Interviewer: The target is a TfoX/Sxy family protein from Pseudomonadota: MTPSTEYTEYVLEFLEPIGPVRTGRFFGGVGISYGAVQFAMIMGNSLYFAVDEGSRKKYEQAGMQPFSYMTKKGRIHVRRYFELPEDILADSEQLRLWARESMQVASKTKQSDKPVNQPRLKQRVG

The starting binder is this nanobody: EVQLVESGGRLVRTGGSLRLSCAASGDTFRIYRSGWFRQAPGKEREVVAEIMRSPEMIWHADFVKGRFTISRDNAKNTVYLQMNSLKPEDTAVYYCAANLNEEDFAGFDHWGQGTQVTVSS

Predicted structure:
Amino acid sequence: MTPSTEYTEYVLEFLEPIGPVRTGRFFGGVGISYGAVQFAMIMGNSLYFAVDEGSRKKYEQAGMQPFSYMTKKGRIHVRRYFELPEDILADSEQLRLWARESMQVASKTKQSDKPVNQPRLKQRVG
Amino acid sequence: EVQLVESGGRLVRTGGSLRLSCAASGDTFRIYRSGWFRQAPGKEREVVAEIMRSPEMIWHADFVKGRFTISRDNAKNTVYLQMNSLKPEDTAVYYCAANLNEEDFAGFDHWGQGTQVTVSS
């Protein structure tokens, strides 16, 4: 489901103080990056942050679910992205902490793929 | 230098099927994120479908849902677009695009030259 412009702008207002975030098209939704690292996404009217095994636990304890989508074989859960609790989004200090953690998680995934998928840096068009 | 090479575009009749292929060549790079785009004469380029390896994600635009399926073959480092129930309005140049760096979502790093699909009445 495509995110509304209104919801996307709402989320970006909360994220602006963290630093220079960028947005772009991502699988029918909006990808959100800090520098070259995508740490978040908006799918439908929900905001998701990247997680790993360590950071996922607090999302689960808050009752959050992974992003999911339907296939012919059933629903697929994307456990690398969990919905951000609304009370965290609304708390600027907590949001900054959770966002920076998410950025670090996303950076580690990038580095683990380096030997096979680290091409020379190029300008991007889209 | 990595090059994307599309193949499979041709003339087909309404209701027909085609499979488009997109392969990366030159180096041993793997395609992490890929998409199919299309552009009909006089229209803006539009995204048709996207696929990514890590995390595994697949998406299709509403105007092709149920008819087109994006897929990949990791062993061949190839991305496909299976196109079924083709309509004249699917006539366009189809472009493969790929991002070999999963951390950048602003766009795609590499684009193919395009392959013509023409659907006759």

Where do they meet?

Designer: Mainly around the target's Phe26 and Phe27. The binder's Arg33 in CDR1, Met52, Met57 and Trp59 in CDR2, and Phe105 in CDR3 gather around those rings, while its Glu50 hydrogen-bonds to the Phe27 backbone. Numbering runs sequentially along each chain, without an antibody scheme. All the structures, and the outcomes judged from their interfaces, are computed rather than measured.

Interviewer: What happens on changing the binder's isoleucine 58 to tryptophan?

Designer: The variant is predicted to bind far worse. Ile58, in CDR2, only grazes the target's Phe27 and Tyr69. Tryptophan rests against target Thr71 instead, the binder shifts, and its Phe105 leaves target Gln38. The large ring may not fit the original arrangement.

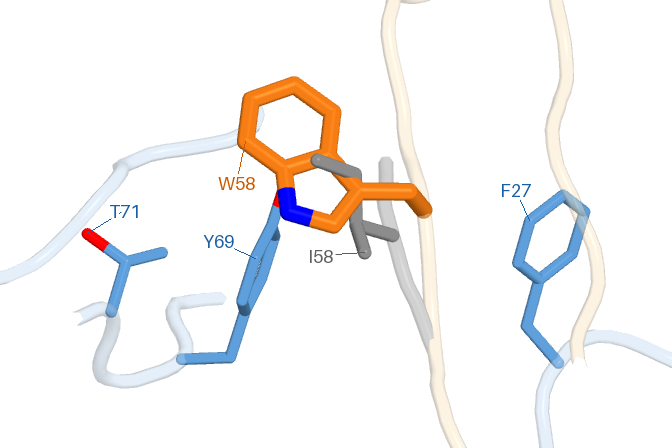
Isoleucine 58 to tryptophan, with the old side chain gray, the new one orange, and target Phe27, Tyr69 and Thr71 blue. The close-ups each come from a single predicted structure, whose polar contacts are dashed; the text follows the consensus of the predictions, so the two can differ.

Interviewer: How about tyrosine 32 to threonine, tryptophan 59 to methionine, asparagine 99 to glutamate and aspartate 104 to glutamine?

Designer: The modelled interaction gets much weaker, with no reliable placement of the binder. Previously, its Trp59 covers target Phe27 and Gly28, and its Asp104 forms a salt bridge with target Arg22. Losing the aromatic cover is a plausible cause, but no change is isolated.

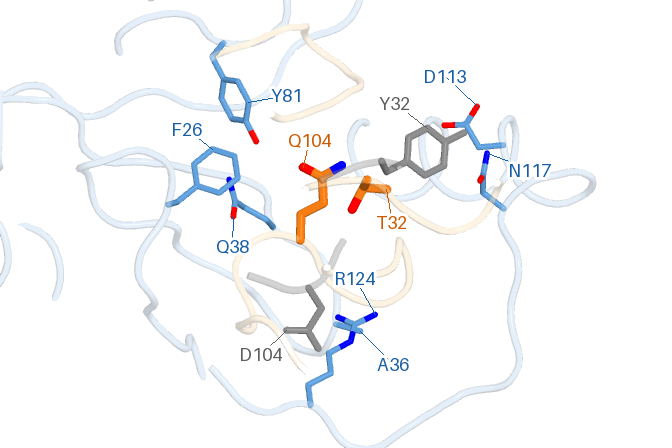
Overlay of aspartate 104 to glutamine and tyrosine 32 to threonine, with target residues including Gln38 and Asp113.

Interviewer: And phenylalanine 29 to leucine, arginine 30 to lysine, glutamate 50 to aspartate and aspartate 109 to glycine?

Designer: These are expected to hurt badly, and the model cannot settle on a complex. The original CDR1 residues only brush target Val116 and Asn117, and binder Asp109 has no regular partner. I suspect position 50, where the shorter aspartate may not reach the target's Phe27 backbone.

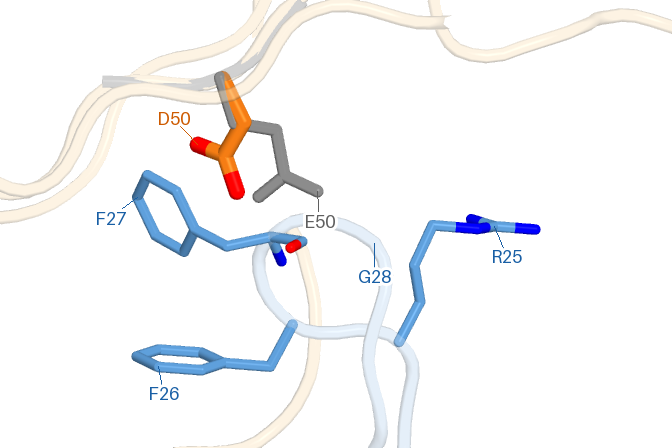
Overlay of glutamate 50 to aspartate, with target Arg25, Phe26, Phe27 and Gly28.

Interviewer: What of arginine 30 to lysine, tryptophan 59 to arginine, leucine 100 to phenylalanine and aspartate 104 to threonine?

Designer: That variant is far less likely to bind, by the model, and its position is uncertain. Arginine puts a flexible, charged chain where a flat ring lies against target Phe27, which could matter, though the other changes may contribute.

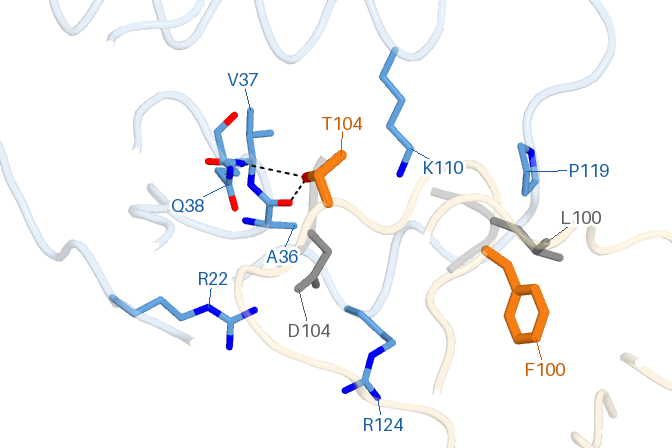
Aspartate 104 to threonine and leucine 100 to phenylalanine, with target residues including Arg22, Gln38 and Lys110.

Interviewer: What about tyrosine 32 to valine with aspartate 104 to asparagine?

Designer: This variant is predicted to bind better and becomes the incumbent, the design that further changes build on. The binder shifts, position 32 loses its light touch on target Asp113, and position 104 loses its salt bridge to target Arg22. Binder Glu103 also leaves target Lys110. These losses don't explain the gain, but they suggest the bridge is dispensable.

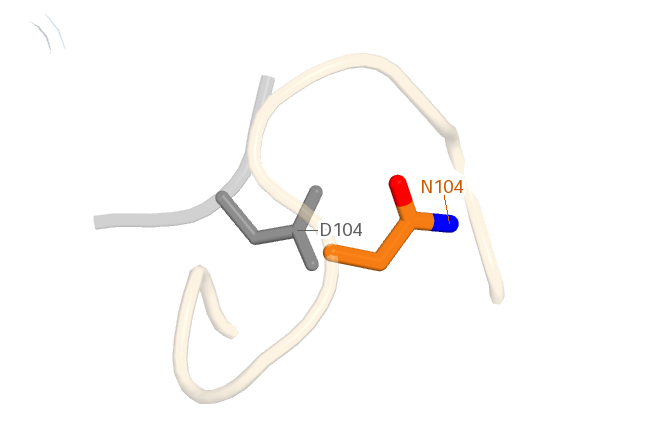
Overlay of aspartate 104 to asparagine, with no target residue near enough to draw.

Interviewer: Suppose we change arginine 53 to glycine?

Designer: That is predicted to be very harmful here. Arg53, in CDR2, has no lasting target contact, and glycine merely skims target Arg80. Yet the binder moves, losing hydrogen bonds from its Arg33 to the target's Arg25 backbone and from its Ser54 to target Arg80. Its Pro55 also leaves target Val78. Glycine may loosen this version of the loop.

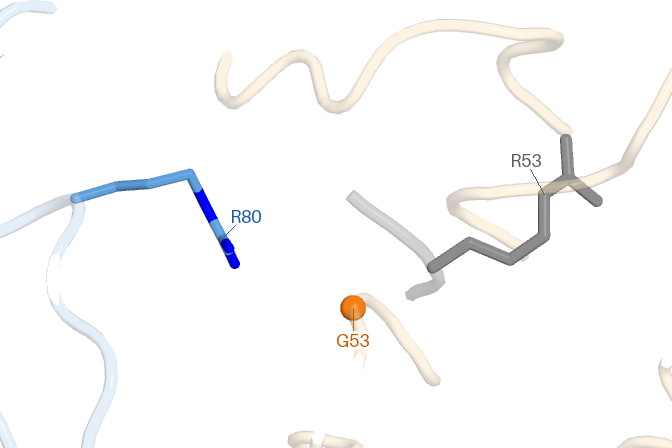
Arginine 53 to glycine, with target Arg80.

Interviewer: And threonine 28 to isoleucine, serine 54 to alanine, glutamate 56 to leucine and glutamate 103 to isoleucine?

Designer: The modelled interaction gets stronger, and all four join the incumbent. Ile28 has no regular partner, Ala54 gives up the hydrogen bond to target Arg80, Leu56 keeps a backbone hydrogen bond to target Tyr69, and Ile103 brushes target Lys110. Binder Arg33 loses its contacts with target Arg25 and Phe27. Less polar side chains may suit the interface's rim, but the contacts offer no clear explanation.

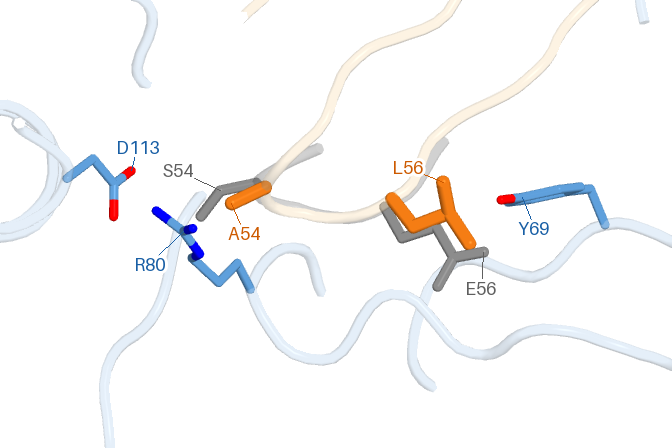
Glutamate 56 to leucine and serine 54 to alanine, with target Tyr69, Arg80 and Asp113.

Interviewer: What does glutamate 102 to glutamine do?

Designer: It is predicted to be harmless but no real help, so the incumbent keeps glutamate. This CDR3 position trades contact with target Lys110 for Lys114. Its negative charge seems unnecessary at this stage, despite the nearby lysines.

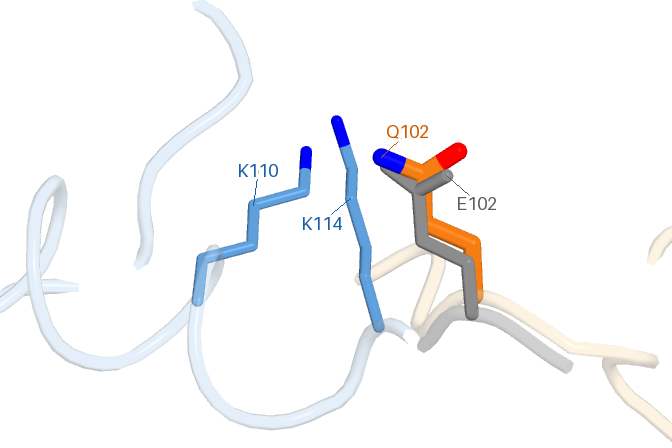
Glutamate 102 to glutamine, with target Lys110 and Lys114.

Interviewer: And isoleucine 51 to methionine?

Designer: The variant is predicted to bind worse. Either residue only grazes target Phe27, and binder Glu102 even gains a salt bridge to target Lys114, so the contacts don't account for it. Perhaps branched isoleucine supports CDR2 better.

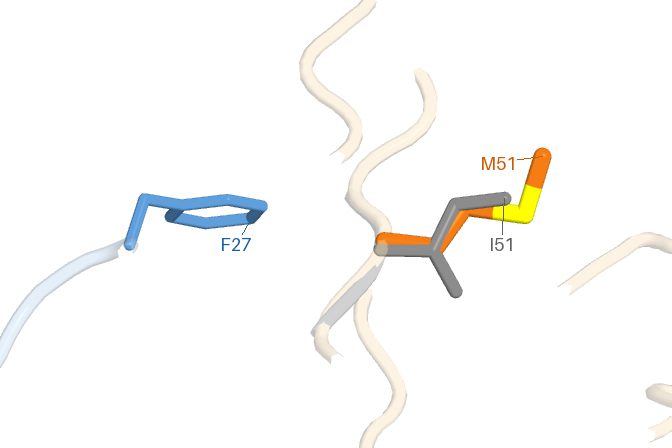
Isoleucine 51 to methionine, with target Phe27.

Interviewer: How does tryptophan 59 to serine fare?

Designer: It is expected to hurt greatly, leaving no dependable binding arrangement. A small, polar serine cannot replace a broad ring over target Phe27 and Gly28. Coming alone, this change supports the earlier suspicion that Trp59 matters.

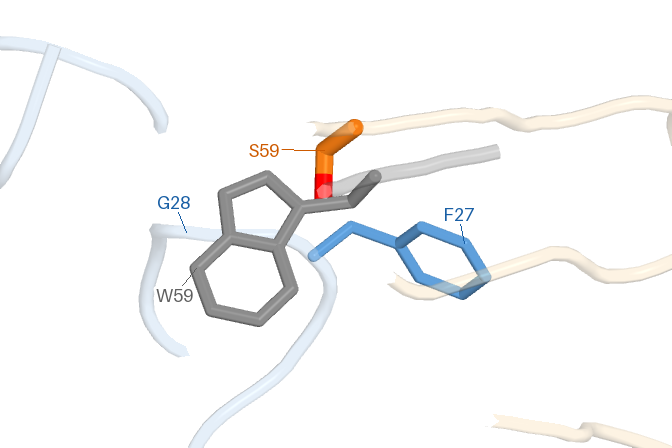
Tryptophan 59 to serine, with target Phe27 and Gly28.

Interviewer: What about aspartate 27 to proline, arginine 53 to tyrosine, isoleucine 58 to leucine and asparagine 101 to tyrosine?

Designer: The modelled interaction gets far weaker. Binder positions 27 and 53 still lack steady partners, Leu58 keeps the same faint contacts, and position 101 stops brushing target Lys114 and Pro115. The binder shifts: its Arg33 regains target Arg25 and Phe27, but its Phe105 comes off target Phe26 and Gln38. That loss may outweigh the gains, though I can't assign it to one change.

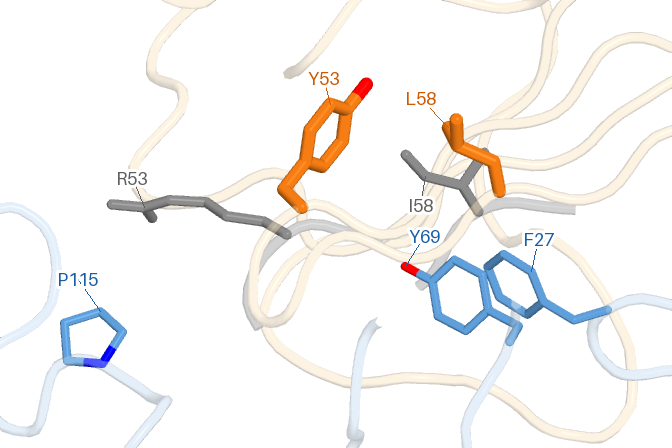
Isoleucine 58 to leucine and arginine 53 to tyrosine, with target Phe27, Tyr69 and Pro115.

Interviewer: And glutamate 50 to alanine?

Designer: By the model, this variant is much less likely to bind, and no convincing complex emerges. In the incumbent, Glu50 forms a salt bridge with target Arg25, lies against target Phe27 and hydrogen-bonds to its backbone. Alanine has neither the reach nor the carboxylate, which probably explains the result.

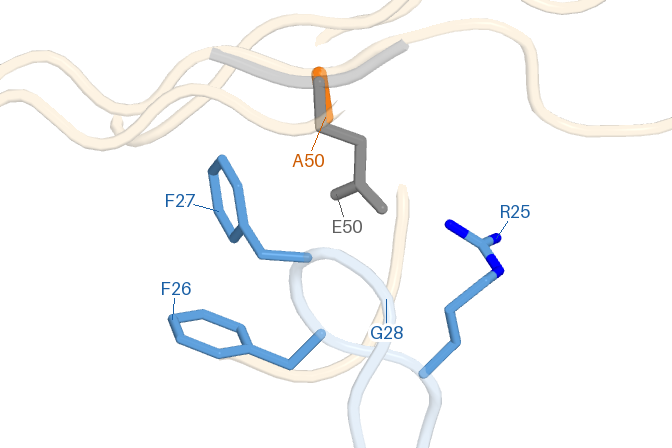
Overlay of glutamate 50 to alanine, with target Arg25 through Gly28.

Interviewer: What comes of aspartate 27 to alanine, isoleucine 58 to leucine, phenylalanine 105 to valine and phenylalanine 108 to glutamate?

Designer: Together they are predicted to be very harmful. The binder repositions, with Leu58 lying against and hydrogen-bonding to target Tyr69, and Glu108 forming a salt bridge with target Arg25. But Val105 meets target Arg22, whereas phenylalanine covers target Phe26 and Gln38. Again, new contacts may fail to make up for that ring's packing.

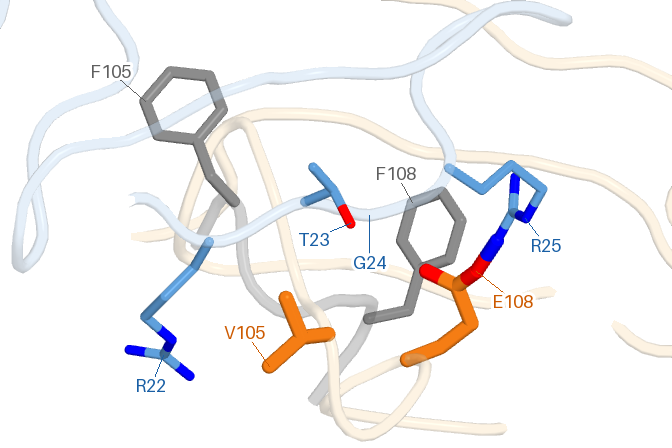
Overlay of phenylalanine 105 to valine and phenylalanine 108 to glutamate, with target Arg22 through Arg25.

Interviewer: How about glutamate 50 to isoleucine?

Designer: The variant is predicted to bind far worse and cannot be placed reliably. Isoleucine offers hydrophobic bulk, but its side chain cannot bond to the target's Phe27 backbone or pair with Arg25. Alongside alanine and the aspartate-containing variant, this suggests that both length and polar chemistry matter.

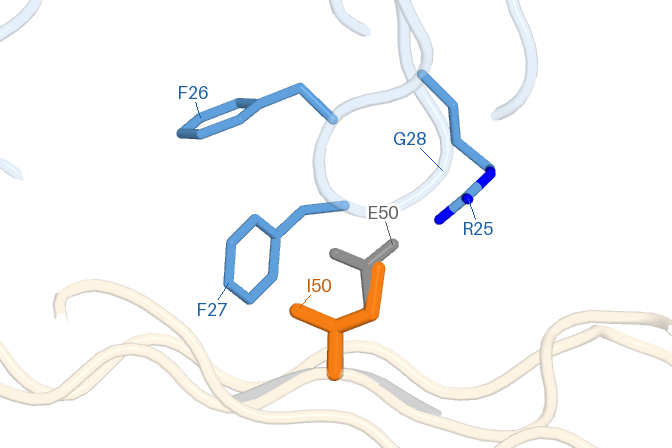
Overlay of glutamate 50 to isoleucine, with target Arg25 through Gly28.

Interviewer: And arginine 33 to lysine?

Designer: The modelled interaction gets much weaker. Arginine lies against target Phe26, whereas lysine meets Phe27. The binder shifts, bringing its Ala106 and Gly107 to target Gly24 and Arg25. Positive charge alone appears insufficient, and arginine's flat guanidinium group may suit the aromatic surface better.

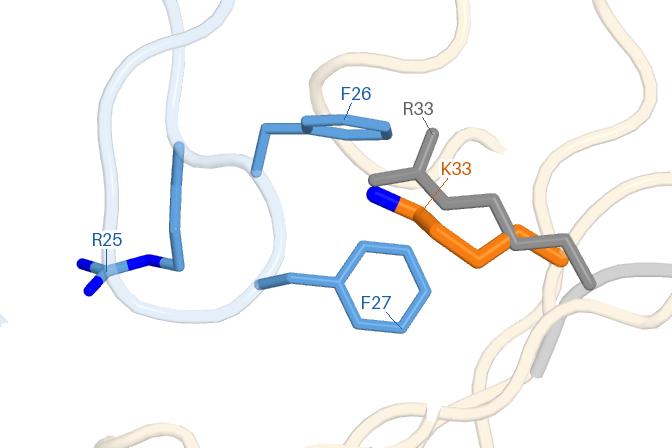
Arginine 33 to lysine, with target Arg25, Phe26 and Phe27.

Interviewer: What about arginine 33 to glutamate with tryptophan 59 to histidine?

Designer: The pair is expected to hurt severely. Glu33 loses target Phe26, while His59 still meets target Phe27 and Gly28 with a smaller ring. Binder Glu50 loses its hydrogen bond to the Phe27 backbone, and binder Val47 leaves target Arg25. Either change could be disturbing this central cluster.

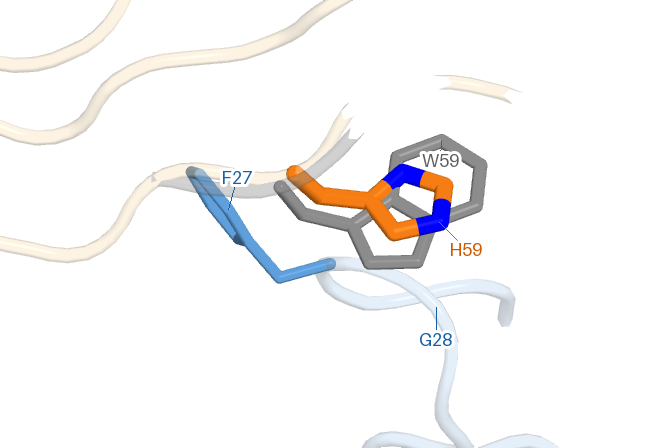
Tryptophan 59 to histidine, with target Phe27 and Gly28.

Interviewer: What does arginine 53 to glycine do on the present incumbent?

Designer: Here it is predicted to be helpful, and it is kept. Neither residue holds a target contact, but binder Met57 gains target Val78 and binder Phe105 gains target Val37. The same change is strongly disfavored before positions 28, 54, 56 and 103 are altered. With Ala54 and Leu56 nearby, glycine's flexibility may let the loop settle more closely.

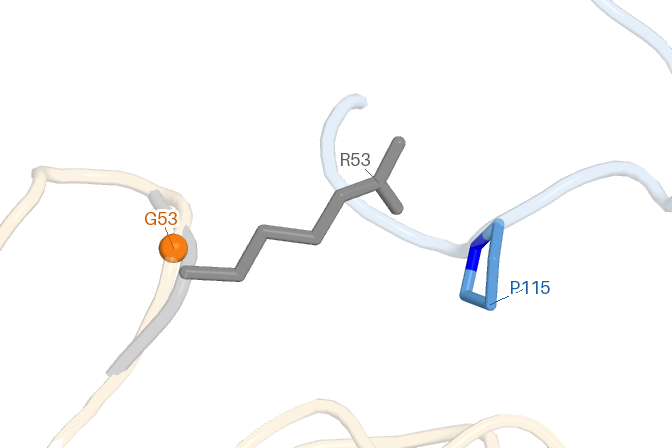
Arginine 53 to glycine, with target Pro115.

Interviewer: Which design comes out best overall?

Designer: That variant, which is predicted to bind far better than the starting design and has a confidently modelled interface. It carries Ile28, Val32, Gly53, Ala54, Leu56, Ile103 and Asn104: EVQLVESGGRLVRTGGSLRLSCAASGDIFRIVRSGWFRQAPGKEREVVAEIMGAPLMIWHADFVKGRFTISRDNAKNTVYLQMNSLKPEDTAVYYCAANLNEINFAGFDHWGQGTQVTVSS

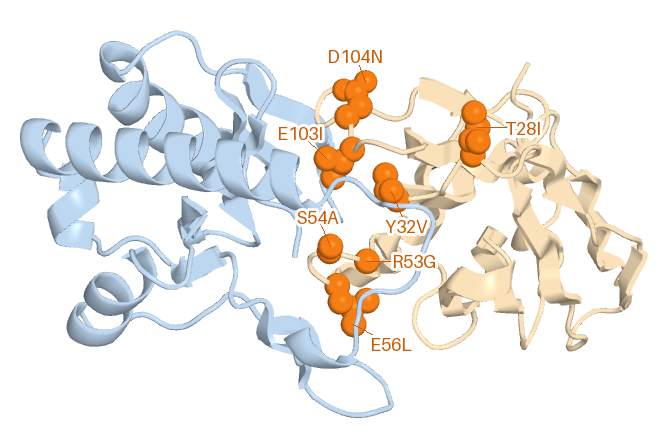
The whole final complex, with the target pale blue, the binder pale orange and the side chains that differ from the start as orange spheres.

Interviewer: So what does this target want from a binder?

Designer: The predictions favor enclosing the target's Phe26 and Phe27. On the binder, that means arginine at 33, glutamate at 50 to reach the target backbone, and tryptophan's broad ring at 59, each supported by a change made alone. Phenylalanine at 105 also looks valuable, on less direct evidence. Met52, Pro55 and Met57 supply hydrophobic packing, though no variant tests them. Leu56 and Ile58 make backbone hydrogen bonds to target Tyr69, and Glu102 pairs with target Lys110 and Lys114, although its charge may be optional.

The predictions disfavor shrinking the central side chains or altering their charge, as well as tryptophan at 58 and methionine at 51, and an added salt bridge is no guarantee of improvement. They favor keeping the core and adjusting its rim, mostly toward uncharged side chains, with glycine at 53 only in a loop whose surroundings suit it.